Antibody substitutions against a winged helix-turn-helix protein

The target is a winged helix-turn-helix domain-containing protein from Pseudomonadota.

Target sequence: VWADGVQLILKRRELALIESLIRRAGRVIQRASLIDEVYGFDDEISSNTLDSHISRLRAKLAEANAGVAIHPVRGVGYILDHD

Starting antibody Fv, with the heavy and light chains each numbered sequentially: VH: QVQLQQSGAELVKPGASVKLSCKASGYTYTDFNIQWVKQRPGQGLEWIGEIILDDGLTNYNQKFKGKATLTVDTSSSTAYMQLSSLTSEDSAVYYCANFGTKNAYWGQGTTLTVSS VL: DVVMTQTPLSLPVSLGDQASISCRSSQSLLNSNGNNLLHWYLQKPGQSPKLLIYKASSLASGVPDRFSGSGSGTDFTLKISRVEAEDLGVYFCSQGYDDPDTFGGGTKLEIK

This is the structural model for those sequences.
């Protein structure tokens, strides 16, 4: 994708996650906001599903040496920032 | 170079459990993801689930919840899949894999035969 | 789950022939960034699958250019311009668009 992972192959949910985090790069995004934005009301998705998808996305960013990383913020959510 | 080395073939009786292993090497990043795939003869491939080697976070295909349990030993870079309550439907070749950005790395496969 | 349908199930060829394999998905695999999350693998007898084409049309590393992929959305095609003996085996399409990953039933490319 064009954002920071020019050669990343992202699943539907992973693309939505990274796009949300990029729009707010440098800011902490609450877990509830990510769940609502990416998964909507139609899915039977737990918060563990978010964590699993973030972990896949973090692995892809690291493999591609993308220059950015996603960090958990304990009790709050996630932040995308420069390596 | 990423390499995935799987445990050897298993012959087991119905009702038993088995634990298959997949040792990863040659990867250079944290959050390395091991995925598991089932292939029965003459059947398609089925994705079972995945596990992150660093933290043990899992994601399962709903079809395999209750059948497969994924765990890791982070110190040895080894992922495990336990299959429980085995039936003849579980007889298959099981692969571990890593589906990267431009590459896919597959283990050599472990043949499981469930026979009375 | 996304259902992947491959045709034909068996494709007998003579060496040097052109081969064409079809893969259809039950929903669009076109992501909002313009990528089709459809991949092709070859599994030779006794071996694990090997990636041939990713994102519908991109050749994986080391794959000869006699292989090509095309299509978008729900309909995808793999072509081999001149079949060689090393190309024989079973071809699978897979989708990486939505969880769980799903695969086509396979197409066996074999000598007629």
């Amino acid at each position: 994708v064009w954002a920071d992972g020019v050669q990343l192959i992202l699943k539907r949910r992973e693309l939505a996650l990274i796009e949300s985090l990029i729009r707010r790069a440098g800011r902490v995004i609450q877990r509830a906001s990510l769940i609502d934005e990416v998964y909507g009301f139609d899915d039977e998705i737990s918060s563990n599903t978010l964590d699993s998808h973030i972990s896949r996305l973090r692995a892809k960013l690291a493999e591609a040496n993308a220059g950015v990383a996603i960090h958990p913020v304990r009790g709050v959510g996630y932040i995308l920032d420069h390596d | 170079q990423v390499q995935l080395q799987q445990s050897g073939a298993e012959l087991v009786k119905p009702g038993a459990s088995v634990k298959l292993s997949c040792k990863a090497s040659g990867y250079t990043y944290t959050d390395f993801n091991i995925q598991w795939v089932k292939q029965r003869p003459g059947q398609g491939l089925e994705w079972i689930g995945e596990i992150i080697l660093d933290d043990g976070l899992t994601n399962y295909n709903q079809k395999f919840k209750g059948k497969a349990t994924l765990t890791v030993d982070t110190s040895s870079s080894t992922a495990y899949m336990q299959l429980s309550s085995l039936t003849s439907e579980d007889s298959a070749v099981y692969y571990c894999a890593n589906f990267g950005t431009k590459n896919a790395y597959w283990g050599q496969g472990t043949t499981l035969t469930v026979s009375s | 789950d996304v259902v992947m349908t491959q045709t034909p199930l068996s494709l007998p060829v003579s060496l040097g022939d052109q081969a064409s394999i079809s893969c259809r998905s039950s929903q669009s695999l076109l992501n909002s960034n313009g990528n089709n999350l459809l991949h092709w693998y070859l599994q030779k007898p006794g071996q694990s699958p090997k990636l041939l084409i990713y994102k519908a049309s991109s050749l994986a590393s080391g794959v000869p250019d006699r292989f090509s992929g095309s299509g978008s959305g729900t309909d995808f095609t793999l072509k081999i311009s001149r079949v060689e003996a090393e190309d024989l085996g079973v071809y699978f399409c897979s989708q990486g668009y939505d969880d769980p990953d799903t695969f086509g039933g396979g197409t066996k490319l074999e000598i007629k």

All structures and binding effects described here are predicted by computation, and none is measured in a laboratory.

What happens when light Tyr97, in CDR-L3, changes to Phe? The variant comes out behind the starting design in the prediction. Light Tyr97 rests against target Arg12, and their backbones share a hydrogen bond. Phe lacks only the hydroxyl, so these contacts do not explain the setback, and the variant cannot be placed reliably on the target. The starting design remains the current lead.

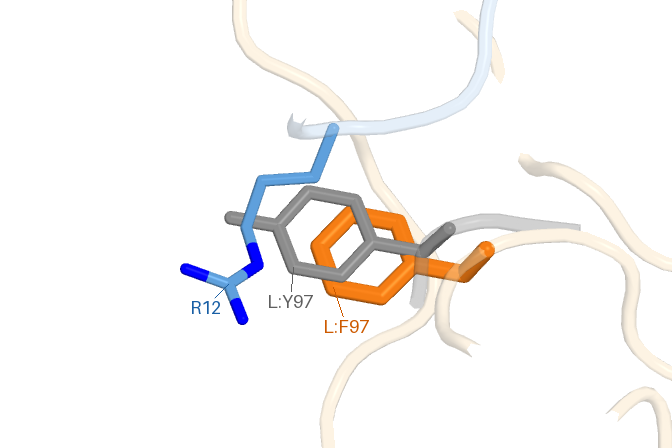
Light Tyr97 to Phe beside target Arg12, with the old side chain gray, the new one orange and the target blue. These views use one predicted model apiece and draw its polar contacts as dashes; the text goes by what most predictions agree on, which may be fewer bonds.

How do light Asp99 to Leu and light Asp101 to Pro fare together? The pair is far inferior by the score. Both CDR-L3 aspartates form salt bridges with target Lys11, and light Asp99 also pairs with target Arg56 and hydrogen-bonds to target His53. No dependable complex is modelled for the variant. Removing acids from this basic patch is a likely cause, although Pro could also distort the loop.

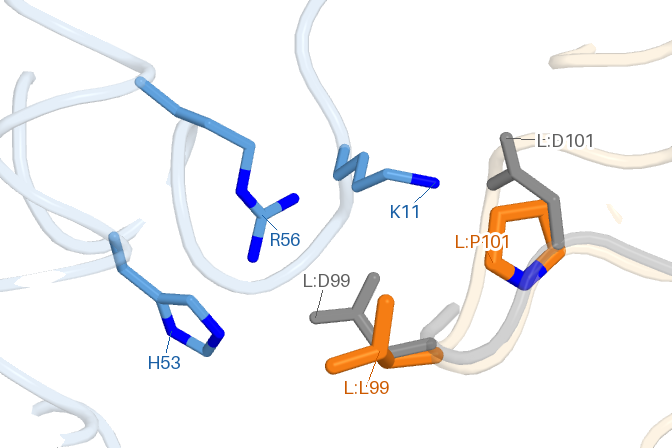
Light Asp99 to Leu and Asp101 to Pro, overlaid on the earlier pose, with target Lys11, His53 and Arg56.

What about light Tyr97 to Phe with light Asp98 to Tyr? This variant comes out far behind in the prediction. Both original residues engage target Arg12, light Asp98 through a salt bridge that a neutral Tyr cannot make. That loss plausibly matters, but the new binding arrangement is too uncertain to inspect.

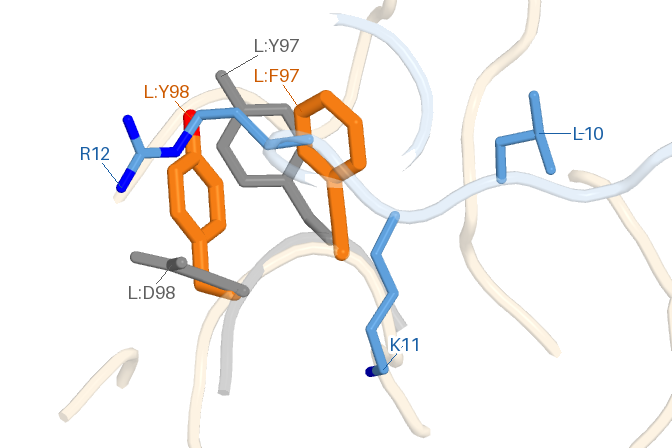
Light Tyr97 to Phe and Asp98 to Tyr, overlaid on the earlier pose, with target Leu10, Lys11 and Arg12.

What follows from heavy Asn33 to Asp plus light Asn31 to Asp? By the score, the result is far inferior to the current lead. Heavy Asn33 in CDR-H1 only grazes target Arg56, while light Asn31 in CDR-L1 hydrogen-bonds to the backbone of target Leu10 and lies against target Leu15. The variant has no trustworthy placement. Asp lacks the amide's hydrogen-bond donor and may sit poorly beside leucine, but neither substitution can be blamed separately.

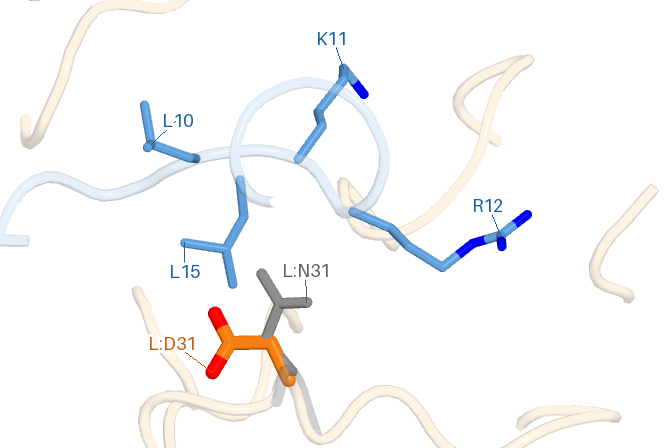
Light Asn31 to Asp among target Leu10, Lys11, Arg12 and Leu15.

How does light Asp101 to Tyr do alone? It falls far behind in the prediction. The carboxylate that pairs with target Lys11 gives way to a bulky neutral ring, and the antibody's position becomes uncertain. Since the variant carrying Pro here also fares badly, a small acidic side chain seems to suit this site.

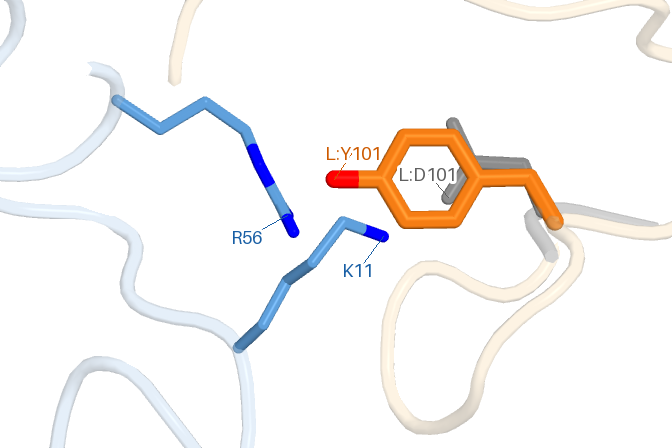
Light Asp101 to Tyr, overlaid on the earlier pose, with target Lys11 and Arg56.

And light Asp98 to Gln? It too is far inferior by the score. Gln can form hydrogen bonds but cannot replace the salt bridge to target Arg12, and no reliable complex emerges. Together with the earlier Tyr variant at this position, this suggests that the charge itself matters.

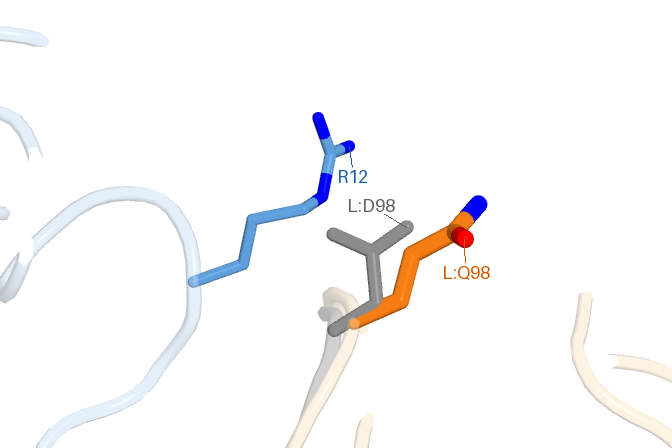
Light Asp98 to Gln, overlaid on the earlier pose, beside target Arg12.

What does heavy Asp55 to Lys do in CDR-H2? It comes out ahead in the prediction and becomes the current lead. The Asp only brushes target Ser55, and the Lys sits near target Arg58, a meeting of like charges that does not explain the gain. Elsewhere, heavy Asp31 now hydrogen-bonds to and presses against target Ser55, and heavy Leu57 reaches target Asn48. The benefit may therefore be indirect, through the way these loops settle on the target helix.

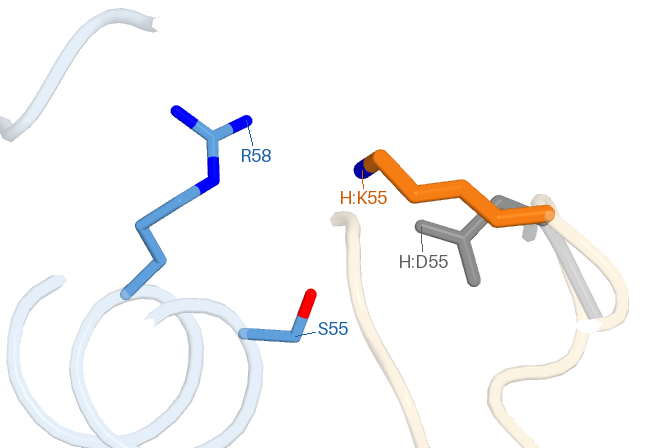
Heavy Asp55 to Lys near target Ser55 and Arg58.

How does light Tyr97 to Phe behave in this new background? It comes out about level in the prediction and is not kept. Phe preserves both the backbone hydrogen bond and the packing with target Arg12, though some heavy-chain contacts with target Asn48, Arg58 and Ala62 lapse. The hydroxyl appears dispensable here, so the earlier setback may depend on the surrounding design.

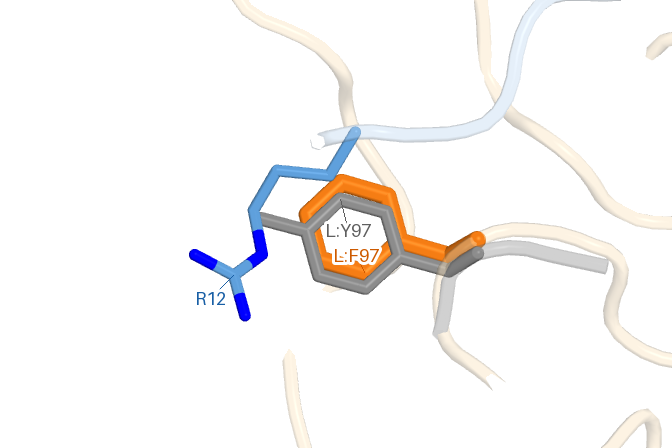
Light Tyr97 to Phe next to target Arg12.

What is the effect of heavy Tyr29 to Ser in CDR-H1? The variant is inferior by the score. The ring covers target Ala59, Ala62 and Glu63, whereas Ser scarcely reaches target Ala59. Heavy Thr101 also loses contact with target Leu8. Alanines leave a shallow surface on a helix, which a large side chain probably covers better.

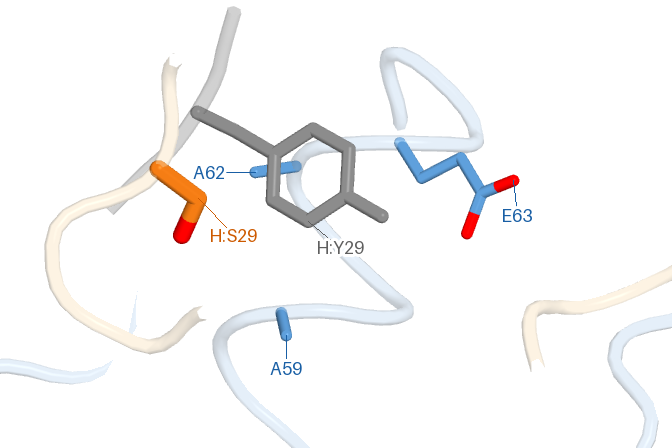
Heavy Tyr29 to Ser with target Ala59, Ala62 and Glu63.

Where does heavy Asn59 to Tyr with light Leu37 to Val land? The pair is superior by the score, and both substitutions join the current lead. In CDR-H2, glancing contact with target Ser52 and Arg56 becomes real packing by the Tyr ring. In CDR-L1, Val skims target Ile9 and Leu10 just as Leu does. The backbone of heavy Thr58 also gains a hydrogen bond to target Ser52, and light Asp98 settles against target Arg12. The visible changes center on the ring, but neither substitution is tested alone, so the credit stays with the pair.

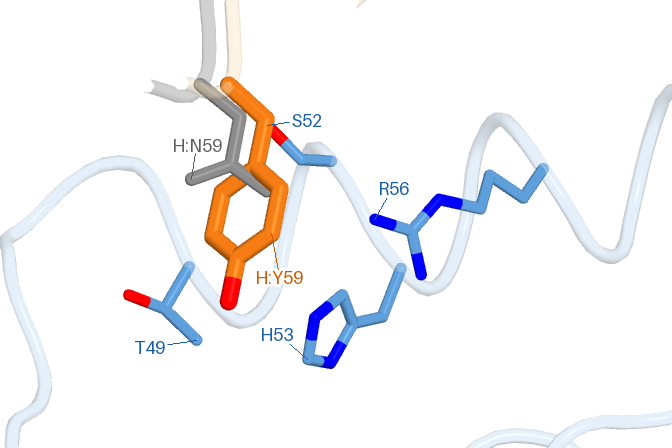
Heavy Asn59 to Tyr with target Thr49, Ser52, His53 and Arg56.

What comes of heavy Asp31 to Leu in CDR-H1? It comes out behind the current lead in the prediction. Leu still touches target Arg58 and Ala59, but gives up the salt bridge to the former and the hydrogen bond to target Ser55. Heavy Ile52 loses its contact with that serine too. Although heavy Lys55 no longer sits near target Arg58, the lost polar bonds apparently outweigh that relief.

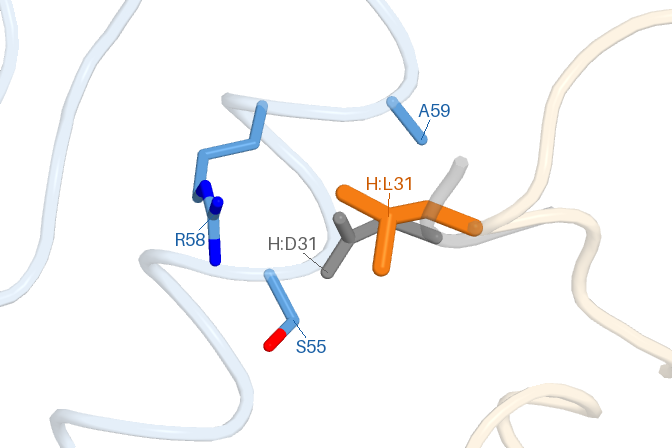
Heavy Asp31 to Leu facing target Ser55, Arg58 and Ala59.

How about heavy Lys55 back to Asp, together with heavy Leu57 to Thr? This CDR-H2 combination is inferior by the score. Asp removes the like-charge pairing with target Arg58 but finds no stable partner. Leu spans target Asp51 and Ser52, while Thr reaches only the serine. Packing also lapses between heavy Asp31 and target Ser55, and between heavy Thr101 and target Glu63. Either substitution could contribute.

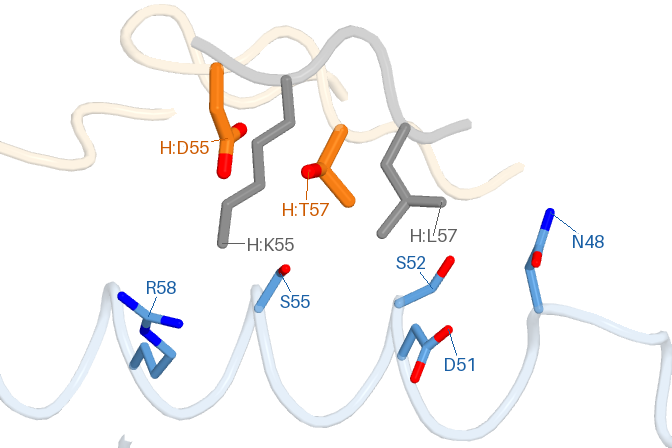
Heavy Lys55 to Asp and Leu57 to Thr with target Asn48, Asp51, Ser52, Ser55 and Arg58.

What does heavy Leu57 to Thr do by itself? It also comes out behind in the prediction. Again the contact with target Asp51 disappears, as does the packing of heavy Asp31 against target Ser55. This substitution is thus enough to cause a setback, probably because the shorter Thr covers less of the helix.

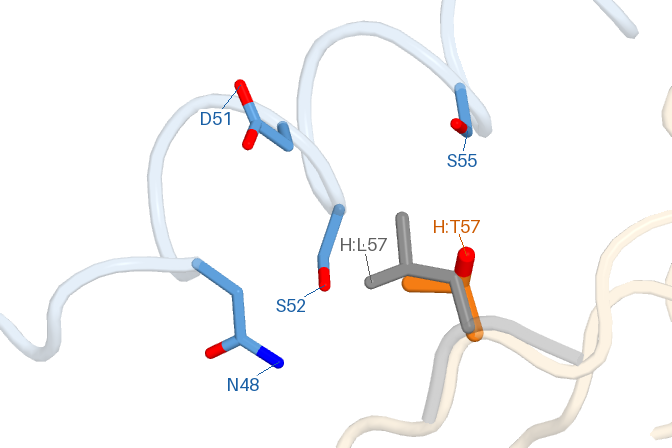
Heavy Leu57 to Thr with target Asn48, Asp51, Ser52 and Ser55.

What if light Asn31 to Tyr accompanies light Tyr97 to Phe? The variant is far inferior by the score. Light Tyr31 trades the hydrogen bond to the backbone of target Leu10 for backbone bonds and packing at target Lys11 and Arg12, while light Phe97 keeps the existing contacts. However, light Asn33 loses its packing with target Leu15, heavy Tyr59 with target Ser52, and heavy Thr101 with target Glu63. The larger residue may unsettle the wider interface despite its local gains, though it is not tested alone.

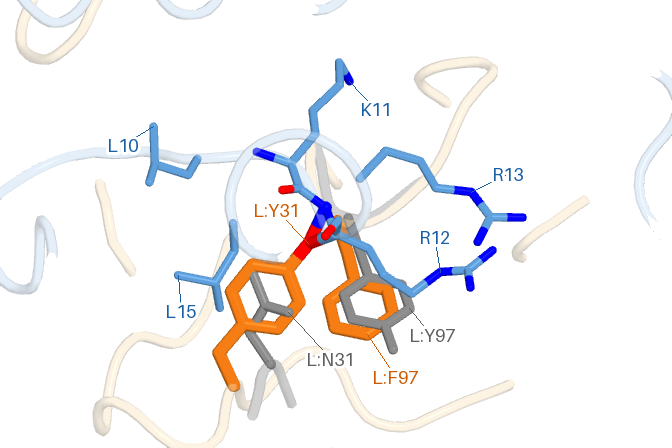
Light Asn31 to Tyr and Tyr97 to Phe with target Leu10, Lys11, Arg12, Arg13 and Leu15.

How does heavy Gly100 to Glu fare in CDR-H3? It comes out ahead in the prediction and is carried into the current lead. Gly makes only faint contact with target Ile9 and Glu63, while Glu forms salt bridges with target Lys11 and Lys60. These seem to outweigh the like charge of nearby target Glu14. Heavy Thr101 exchanges its backbone hydrogen bond to target Glu63 for a side-chain one and leaves target Leu8. New hydrogen bonds also join heavy Asn103 to target Glu63 and heavy Lys55 to target Ser55.

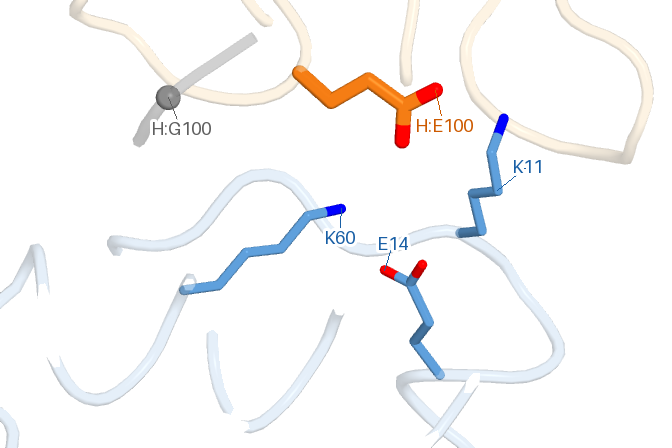
Heavy Gly100 to Glu, with the earlier binder overlaid on the new pose, near target Lys11, Glu14 and Lys60.

What about light Tyr54 to Thr, in the framework? It is roughly equal by the score, and the current lead keeps Tyr. Both side chains lie against target Ile9, so that contact does not appear to need a ring. The salt bridge from heavy Glu100 to target Lys60 and a hydrogen bond from light Asn33 to the backbone of target Asp4 drop out without a clear cost.

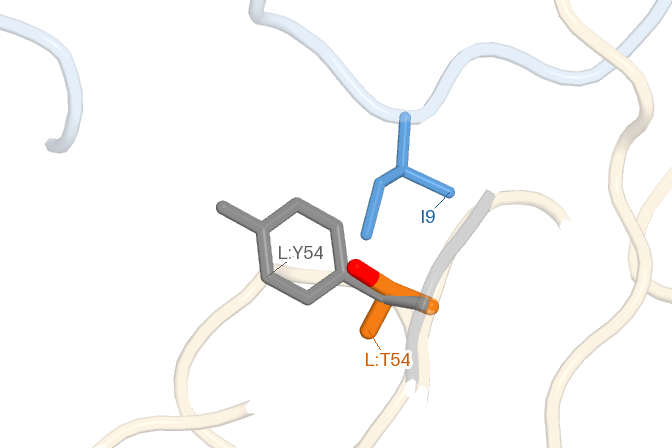
Light Tyr54 to Thr beside target Ile9.

What results from light Val37 to Tyr combined with light Tyr97 to Phe? The prediction puts this variant far behind. In the current lead, light Val37 only skirts target Ile9 and Leu10, and light Tyr97 holds target Arg12. The variant's position is too doubtful to assign contacts. Since Leu and Val are both accommodated at light position 37, a ring there may crowd the interface, but the Phe could share the blame.

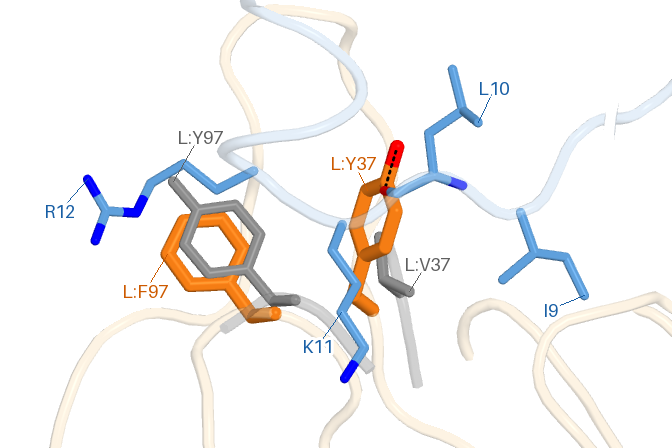
Light Val37 to Tyr and Tyr97 to Phe with target Ile9, Leu10, Lys11 and Arg12.

What does heavy Glu100 to Lys bring? It is inferior by the score, so Glu stays. The salt bridges to target Lys11 and Lys60 vanish, and the new Lys lies against target Glu63. That glutamate regains a hydrogen bond from the backbone of heavy Thr101, but loses packing with heavy Tyr29 and Thr101 and its bond to heavy Asn103. An acid seems the better match for the neighboring target lysines.

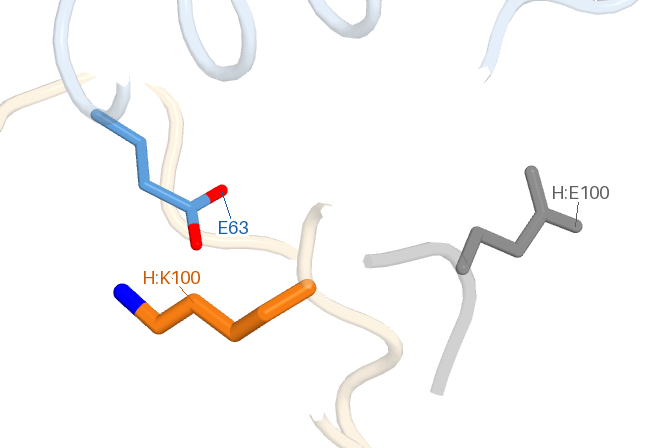
Heavy Glu100 to Lys, with the earlier binder overlaid on the new pose, beside target Glu63.

The best design overall carries heavy Asp55 to Lys, heavy Asn59 to Tyr, heavy Gly100 to Glu and light Leu37 to Val. It comes out far ahead of the starting design in the prediction, and its interface is modelled with confidence.

Final sequence: VH: QVQLQQSGAELVKPGASVKLSCKASGYTYTDFNIQWVKQRPGQGLEWIGEIILDKGLTYYNQKFKGKATLTVDTSSSTAYMQLSSLTSEDSAVYYCANFETKNAYWGQGTTLTVSS VL: DVVMTQTPLSLPVSLGDQASISCRSSQSLLNSNGNNVLHWYLQKPGQSPKLLIYKASSLASGVPDRFSGSGSGTDFTLKISRVEAEDLGVYFCSQGYDDPDTFGGGTKLEIK

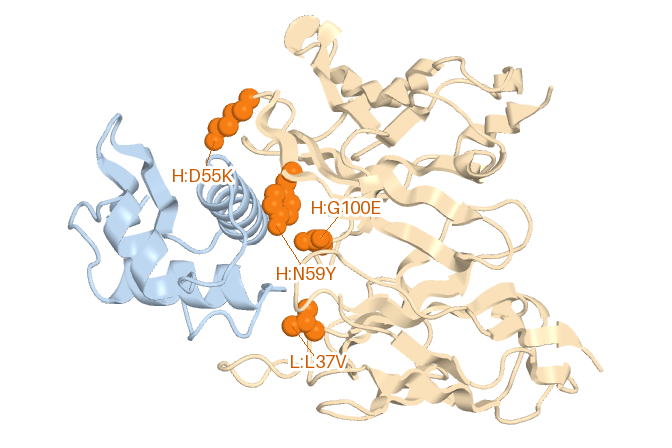
The whole final complex, with the target pale blue, the binder pale orange and side chains that differ from the start as orange spheres.

What does this target want from a binder? Above all, the predictions favor acids facing its basic residues: light Asp98 at target Arg12, light Asp99 at target Lys11 and Arg56, light Asp101 at target Lys11, heavy Glu100 at target Lys11 and Lys60, and heavy Asp31 at target Arg58. Along the helix from target Asn48 to Glu63, they favor side chains large enough to cover the surface, namely heavy Tyr29 and Leu57, along with heavy Tyr59 as tested with light Val37. They also prefer Lys to Asp at heavy position 55, probably for indirect reasons.

The predictions argue against neutralizing the CDR-L3 acids, reversing the charge of heavy Glu100, making heavy Asp31 hydrophobic or shortening the residues that cover the helix. On the weaker evidence of paired substitutions, they also favor keeping a small neutral amide at light Asn31 and avoiding a bulky ring at light position 37.